A nanobody against a bacterial mRNA interferase, one replacement at a time

A leucine on one strand of a bacterial mRNA interferase offered a greasy foothold between a loop and a helix that both carried charged side chains. This RNA-cleaving enzyme was the target for a 125-residue nanobody. All structures and outcomes below were computed, and none was measured in a lab.

The target sequence: MMRRGDIHAVDLDPGRGSEANKRRPAIIVSNDAANATAARLGRGVLTVVPVTSNIDRVYPFQVLLPAAVTGLARDSKAQAEQVRSIAVERVGERLGVVPNAIMLEVADALRLHLGL

The starting nanobody: QVQLVESGGGSVQAGGSLRLSCAASGYTDKLKFVGWFRQAPGKEREGVAALYVSVRTAYYADSVKGRFTVSLDNAKNTVYLQMNSLKPEDTALYYCAAGESRDFYRLNEENFDYWGQGTQVTVSA

This is the structural model for those sequences.
């Protein structure tokens, strides 16, 4: 089950340059109607925000994800500047969930970065 | 604007406890983090503890971890710092701080927009 706000392991390879790569946690940010269609068909795309445990700096277009409230193994951050479309086949197991209060922050970070 | 007013400072012997309070007033609904900094004589101000307001997750400097607890009372708009097992090295002017920026995890004062005037804590050997 792939819902907006869920954190899944996602295969982001290959990446180029400064793009997020490797298999890592990512937050599903596409709407649930779209998510349900992709899941039912076993094909199509989702939109995700990659997650990293490198939290030396958290910029305004990024969001702190505390392990204690997300189920992640370590404190992490969402990188809204790395938002991308991925094939539904790249989505692995569910690793956790972003609390609604933090999903509002993720929405704000996306809005900020995308100029919306 | 947000105003922050600290209270609860004072003198205590090593091993003792103090509880600092920080009353917040004004337009507080945009605050992302609240926390405490301290400055000992002749030293730079350093982060002590911070709280991610929306989920109440706390972060601490290594030097105080296990001894200090930061918390928030929403009903009173008041941030607390419970300081236990105090040491002479904890002697400092303690500042309450609050910020609207998500960039706080490193206990970096640059990410805090509002500051109180400070309350003195003195720990005797």
């Amino acid at each position: 089950m792939m819902r907006r706000g869920d954190i899944h392991a996602v295969d982001l390879d290959p990446g180029r340059g400064s793009e997020a790569n490797k298999r890592r946690p990512a937050i599903i940010v596409s709407n649930d109607a779209a998510n349900a269609t992709a899941a039912r068909l076993g094909r199509g795309v989702l939109t995700v925000v990659p997650v990293t445990s490198n939290i030396d700096r958290v910029y305004p277009f990024q969001v702190l994800l505390p392990a204690a409230v997300t189920g992640l193994a370590r404190d992490s951050k969402a990188q809204a500047e790395q938002v991308r479309s991925i094939a539904v086949e790249r989505v692995g197991e569910r690793l956790g969930v972003v609390p609604n209060a933090i999903m509002l922050e993720v929405a704000d970070a996306l809005r900020l970065h995308l100029g919306l | 604007q947000v105003q922050l007013v600290e209270s609860g400072g004072g003198s205590v012997q090593a091993g003792g406890s103090l509880r600092l309070s920080c009353a917040a007033s004004g337009y507080t609904d945009k605050l992302k983090f609240v926390g405490w900094f301290r400055q000992a004589p002749g030293k730079e101000r350093e982060g002590v503890a911070a709280l991610y307001v929306s989920v109440r997750t706390a972060y601490y400097a290594d030097s105080v971890k296990g001894r200090f607890t930061v918390s928030l009372d929403n009903a009173k708009n008041t941030v607390y710092l419970q300081m236990n097992s105090l040491k002479p090295e904890d002697t400092a002017l303690y500042y309450c701080a609050a910020g609207e920026s998500r960039d706080f995890y490193r206990l970096n004062e640059e990410n805090f927009d509002y500051w109180g005037q400070g309350t003195q804590v003195t720990v005797s050997a």

Numbering runs sequentially along each chain, without an antibody scheme. In the starting model, the binder's Phe33, Tyr52, Tyr59 and Phe104 gathered around that leucine, Leu64, while its Lys32 and Arg102 formed salt bridges with Glu105 on the target helix. Each round made a replacement in one of the binder's loops, CDR1 to CDR3, and compared it with the baseline, the best design up to that point.

Predicted affinity after Val55→Arg, in CDR2, stood below that of the baseline. The valine had rested against the target's Val69 and Ile102, and the variant could not be placed on the target with confidence. A long, charged side chain probably suited that hydrophobic patch poorly.

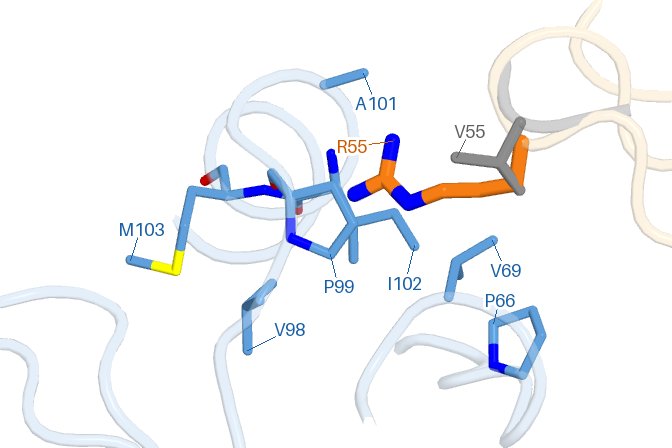
Val55→Arg laid onto the earlier pose, with the old side chain gray, the new one orange and target residues, including Val69 and Ile102, blue. The close-ups each come from a single predicted structure, whose polar contacts are dashed; a bond that most other predictions lack is treated as absent in the text.

Modelled binding strength for the Thr57→Val variant, also in CDR2, seemed higher than for the baseline. Threonine had touched the target's Pro66, whereas valine reached both Pro66 and Val69. Trading a hydroxyl for a methyl keeps the shape and removes polarity, which plausibly suited these nonpolar neighbors. Val57 was carried forward.

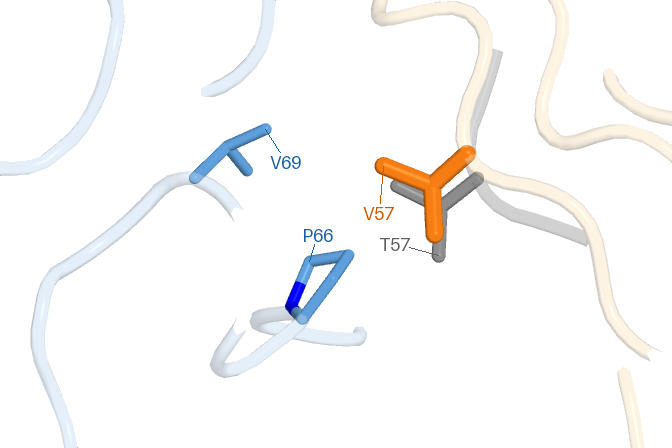
Thr57→Val beside target Pro66 and Val69.

The computed effect of Phe104→Trp, in CDR3, on binding was favorable. Phenylalanine had only grazed the target's Val58 and Leu64 in the baseline. Tryptophan settled against both, and its backbone formed a hydrogen bond with that of Val58. The larger ring may have better filled the space between loop and strand. Trp104 joined the baseline.

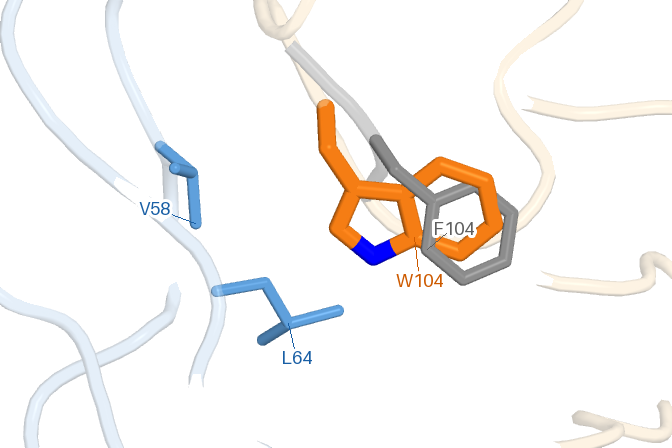
Phe104→Trp with target Val58 and Leu64.

Tyr52→Ile, in CDR2, was predicted to render the binder far less potent at binding the target. Tyrosine had lain against the target's Leu64, Pro66 and Ile102 and hydrogen-bonded to the Leu64 backbone. Isoleucine, shorter and without a hydroxyl, merely brushed Leu64 and Pro66, so Tyr52 stayed.

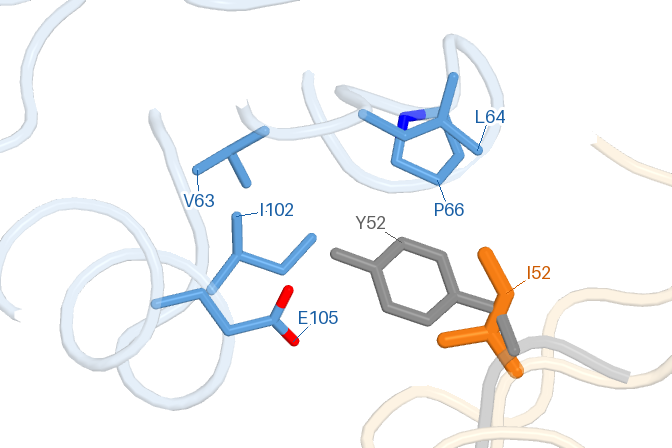
Tyr52→Ile among target Leu64, Pro66 and Ile102.

With Ser54→Tyr applied in CDR2, predicted binding was greatly reduced. Both side chains made only glancing contact with the target's Ala101, but the binder's Tyr52 lost its hydrogen bond and its Phe33 came away from target Leu64. The added bulk may have unsettled these neighbors, and it was dropped.

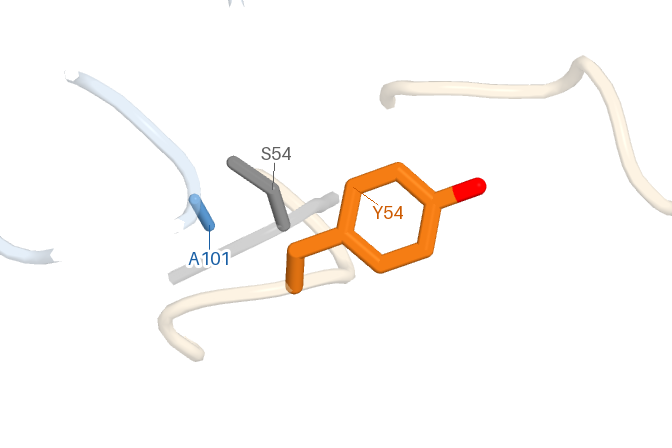
Ser54→Tyr near target Ala101.

Arg102→Ile in the binder's CDR3 was expected to lower affinity sharply. Arginine had hydrogen-bonded to the backbone of target Pro60 and stretched along the helix at Glu105, Asp108 and Ala109, pairing its charge with Glu105. Isoleucine had neither the reach nor the charge and made only faint contacts. Arginine remained.

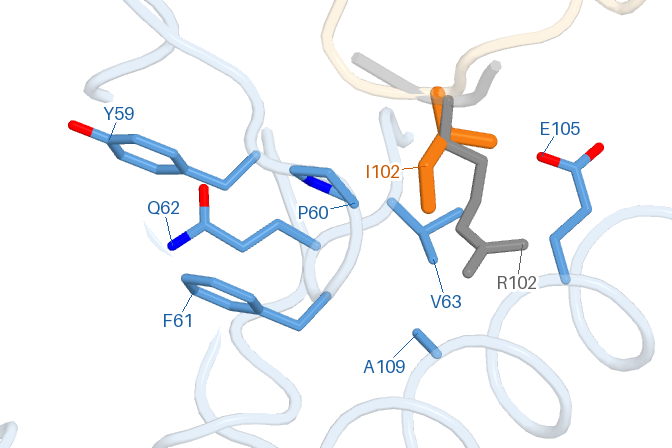
Arg102→Ile with target Pro60, Gln62, Glu105 and Ala109.

Computed affinity after Phe33→Leu, in CDR1, stood far below that of the baseline. The ring had leaned on target Leu64, and the variant gave no reliable pose. Being hydrophobic was apparently not enough here, and the broader, flatter phenylalanine was kept.

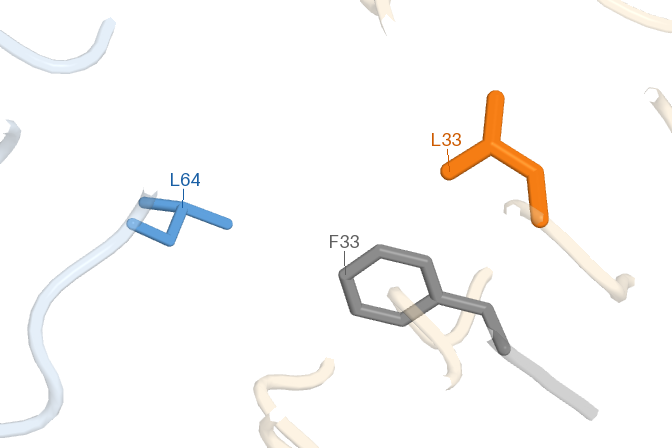
Phe33→Leu beside target Leu64.

Predicted binding strength for the Val57→Glu variant seemed much lower than for the baseline. Valine had covered the target's Pro66 and Val69, while glutamate left the binder's placement uncertain. A carboxylate is costly to bury against nonpolar side chains, which may explain the loss.

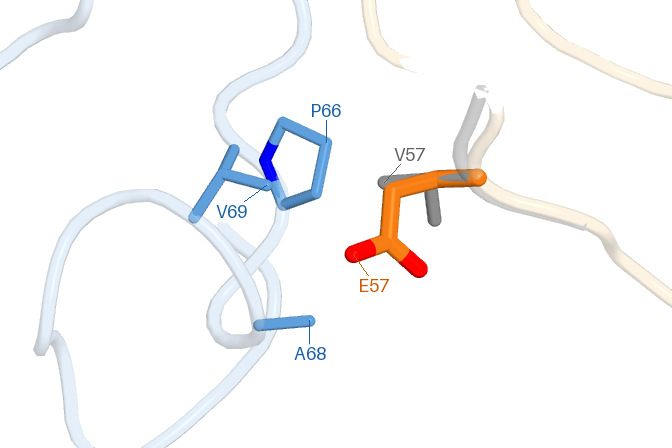
Val57→Glu laid onto the earlier pose, with target Pro66, Ala68 and Val69.

The modelled effect of Tyr59→Arg, in the binder's CDR2, on binding was strongly detrimental. Arginine found a salt bridge with target Asp75 but gave up tyrosine's contact with Leu64. The binder's Phe33 and Lys32 lost their partners too. The new charge pair apparently could not pay for all that, and tyrosine stayed.

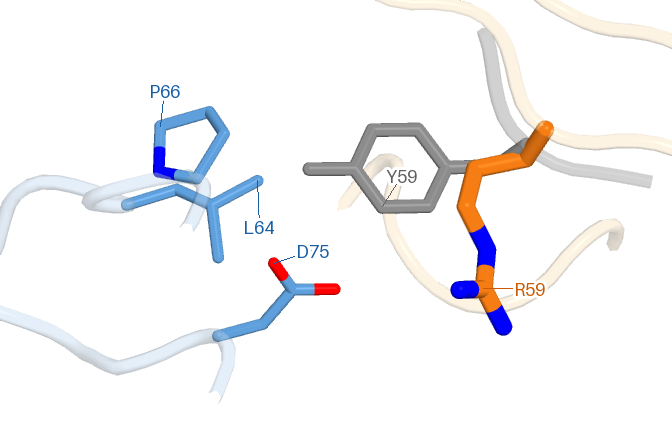
Tyr59→Arg with target Leu64, Pro66 and Asp75.

Val57→Phe rendered the binder far less potent in the prediction. No trustworthy pose emerged to compare with valine's fit on target Pro66 and Val69. Since phenylalanine is also nonpolar, its size was the likelier problem, and the baseline was unchanged.

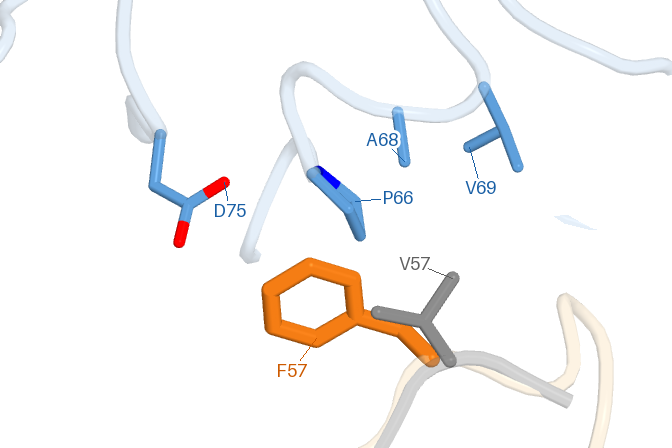
Val57→Phe laid onto the earlier pose, with target Pro66, Ala68, Val69 and Asp75.

With Arg102→Val applied, modelled binding was greatly reduced. Valine only skimmed the target's Val58 and Leu64, leaving arginine's hydrogen bond and salt bridge unmade. The binder's Tyr52 and Ser54 picked up hydrogen bonds to target Glu105, as they had with isoleucine here, but these seemed a poor substitute. Arginine was retained.

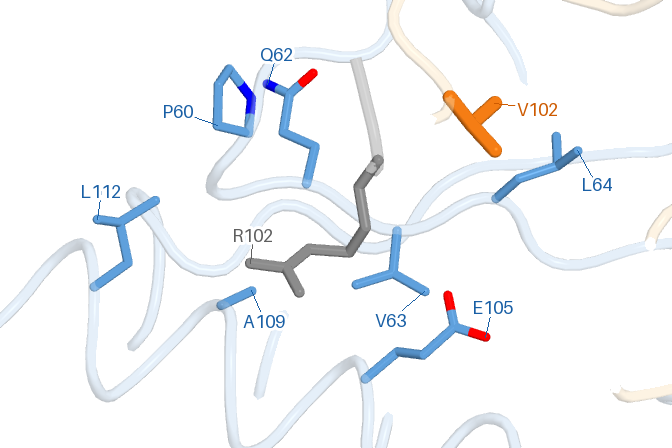
Arg102→Val with target Pro60, Leu64, Glu105 and Ala109.

Tyr105→Gln in the binder's CDR3 was expected to raise affinity for the target. Tyrosine had rested on Asp56 and Arg57 of the target loop, and glutamine kept only Arg57. Meanwhile, the binder's Arg102 gained a salt bridge with target Asp108. A slimmer polar residue may have suited this charged loop and let CDR3 settle better. Gln105 entered the baseline.

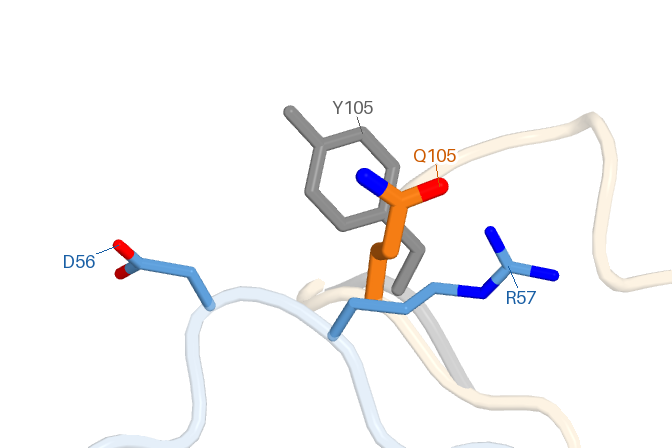
Tyr105→Gln beside target Asp56 and Arg57.

Predicted affinity after Ser101→Phe, in CDR3, stood far below that of the new baseline. Serine had scarcely met target Pro60. Phenylalanine made contact with target Val58, but the binder's neighboring Arg102 lost both its packing and its hydrogen bond at Pro60. The ring probably disturbed more than it added, and it was discarded.

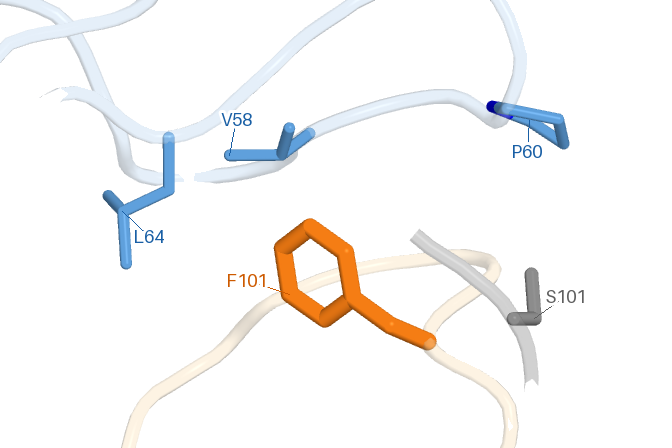
Ser101→Phe with target Val58, Pro60 and Leu64.

Computed binding strength for the Tyr52→Leu variant seemed much lower than for the baseline. Leucine held on to target Pro66 but lost Leu64, Ile102 and the backbone hydrogen bond. Together with the isoleucine result, this argued for keeping tyrosine, though neither variant separated the value of its ring from that of its hydroxyl.

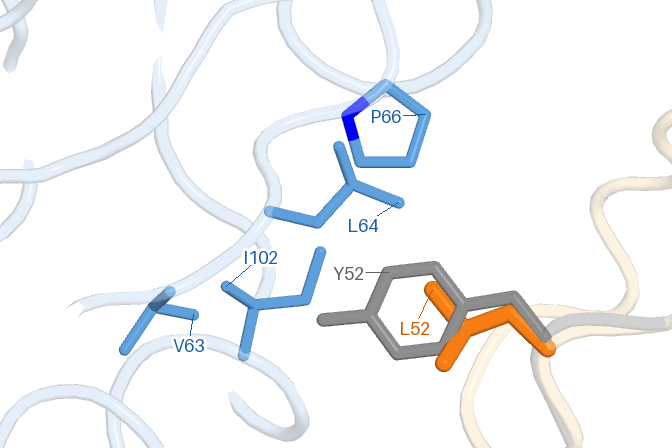
Tyr52→Leu among target Val63, Leu64, Pro66 and Ile102.

The predicted effect of Trp104→Val on binding was severely detrimental. Valine preserved the backbone hydrogen bond with target Val58 but lost tryptophan's packing against Ile55, Val58 and Leu64. That pointed to the large side chain as an important part of the benefit, and tryptophan stayed.

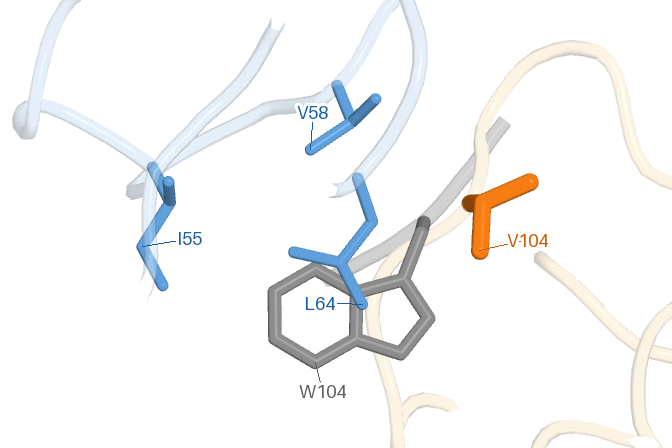
Trp104→Val with target Ile55, Val58 and Leu64.

Lys30→Arg, in CDR1, was predicted to leave the binder about as potent as before. Neither residue had a lasting contact with the target, so exchanging one positive side chain for another presumably mattered little. The baseline kept lysine.

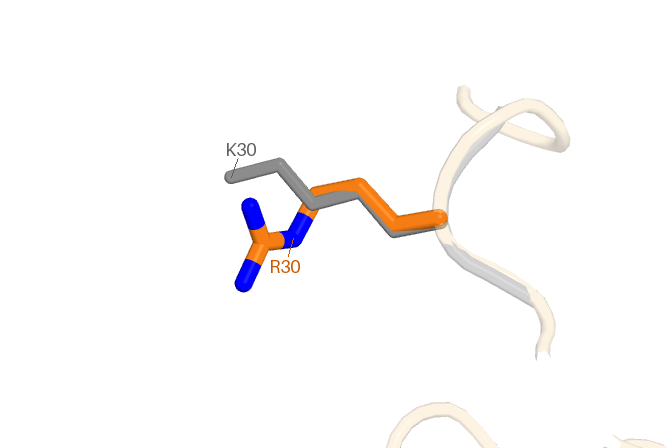
Lys30→Arg, with no target residue close enough to draw.

With Val57→Leu applied, computed binding was sharply reduced. Leucine still touched target Pro66 but met Ala68 in place of Val69, and the binder's Lys32 and Phe33 lost their contacts. Even one extra carbon, with the branch moved outward, seemed too much for this spot, so valine remained.

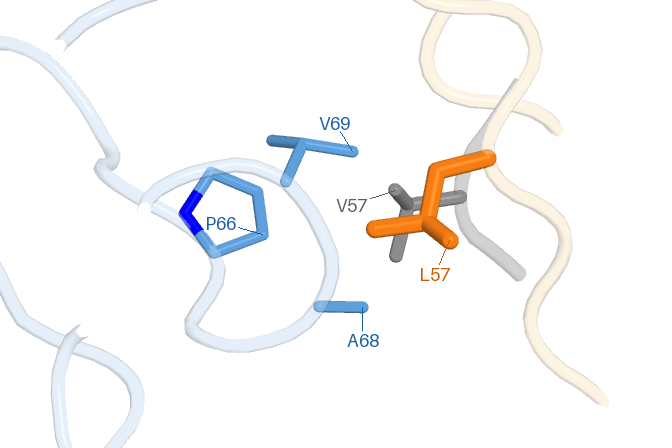
Val57→Leu beside target Pro66, Ala68 and Val69.

Ser101→Asp in the binder was expected to lower affinity greatly, and it was not kept. Serine's slight touch on target Pro60 gave way to no stable contact, which hardly explained so large a loss. An added negative charge near the target's acidic helix was one possible cause.

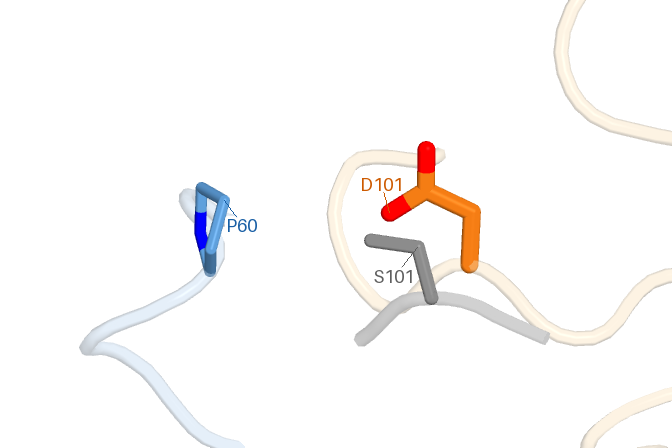
Ser101→Asp near target Pro60.

The best design overall was Thr57→Val + Phe104→Trp + Tyr105→Gln. It was predicted to bind far better than the starting nanobody, and its interface was modelled with confidence.

Its sequence: QVQLVESGGGSVQAGGSLRLSCAASGYTDKLKFVGWFRQAPGKEREGVAALYVSVRVAYYADSVKGRFTVSLDNAKNTVYLQMNSLKPEDTALYYCAAGESRDWQRLNEENFDYWGQGTQVTVSA

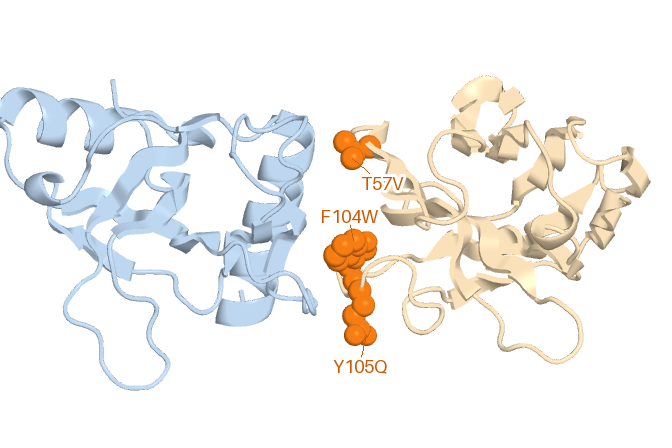
The final complex, with the target pale blue, the binder pale orange and the side chains that differ from the start as orange spheres.

The predictions favored a binder that surrounded the target's Leu64 with aromatic side chains: Phe33, Tyr52, Tyr59 and Trp104. Of these, Tyr52 also bonded to the target's backbone, and Trp104 spanned the gap to its Ile55 and Val58. Every nonaromatic replacement tried in this group did much worse. Beside it, the target's Pro66, Val69 and Ile102 were best served by compact nonpolar residues at binder positions 55 and 57. At 57, valine beat both more polar and larger alternatives.

Around that core, the models favored the binder's long, positive Arg102, linking the target's Pro60 backbone to its acidic Glu105 and Asp108. The binder's Lys32 and Asp103 added salt bridges to target Glu105 and Arg57, though neither was varied, and glutamine did better than tyrosine at binder position 105. The changes to avoid in the binder were short hydrophobic residues at 102, arginine at 55, bulky rings in place of Ser54 or Ser101, and aspartate at 101. A new contact was generally a poor trade when it came at the expense of the aromatic cluster or of Arg102.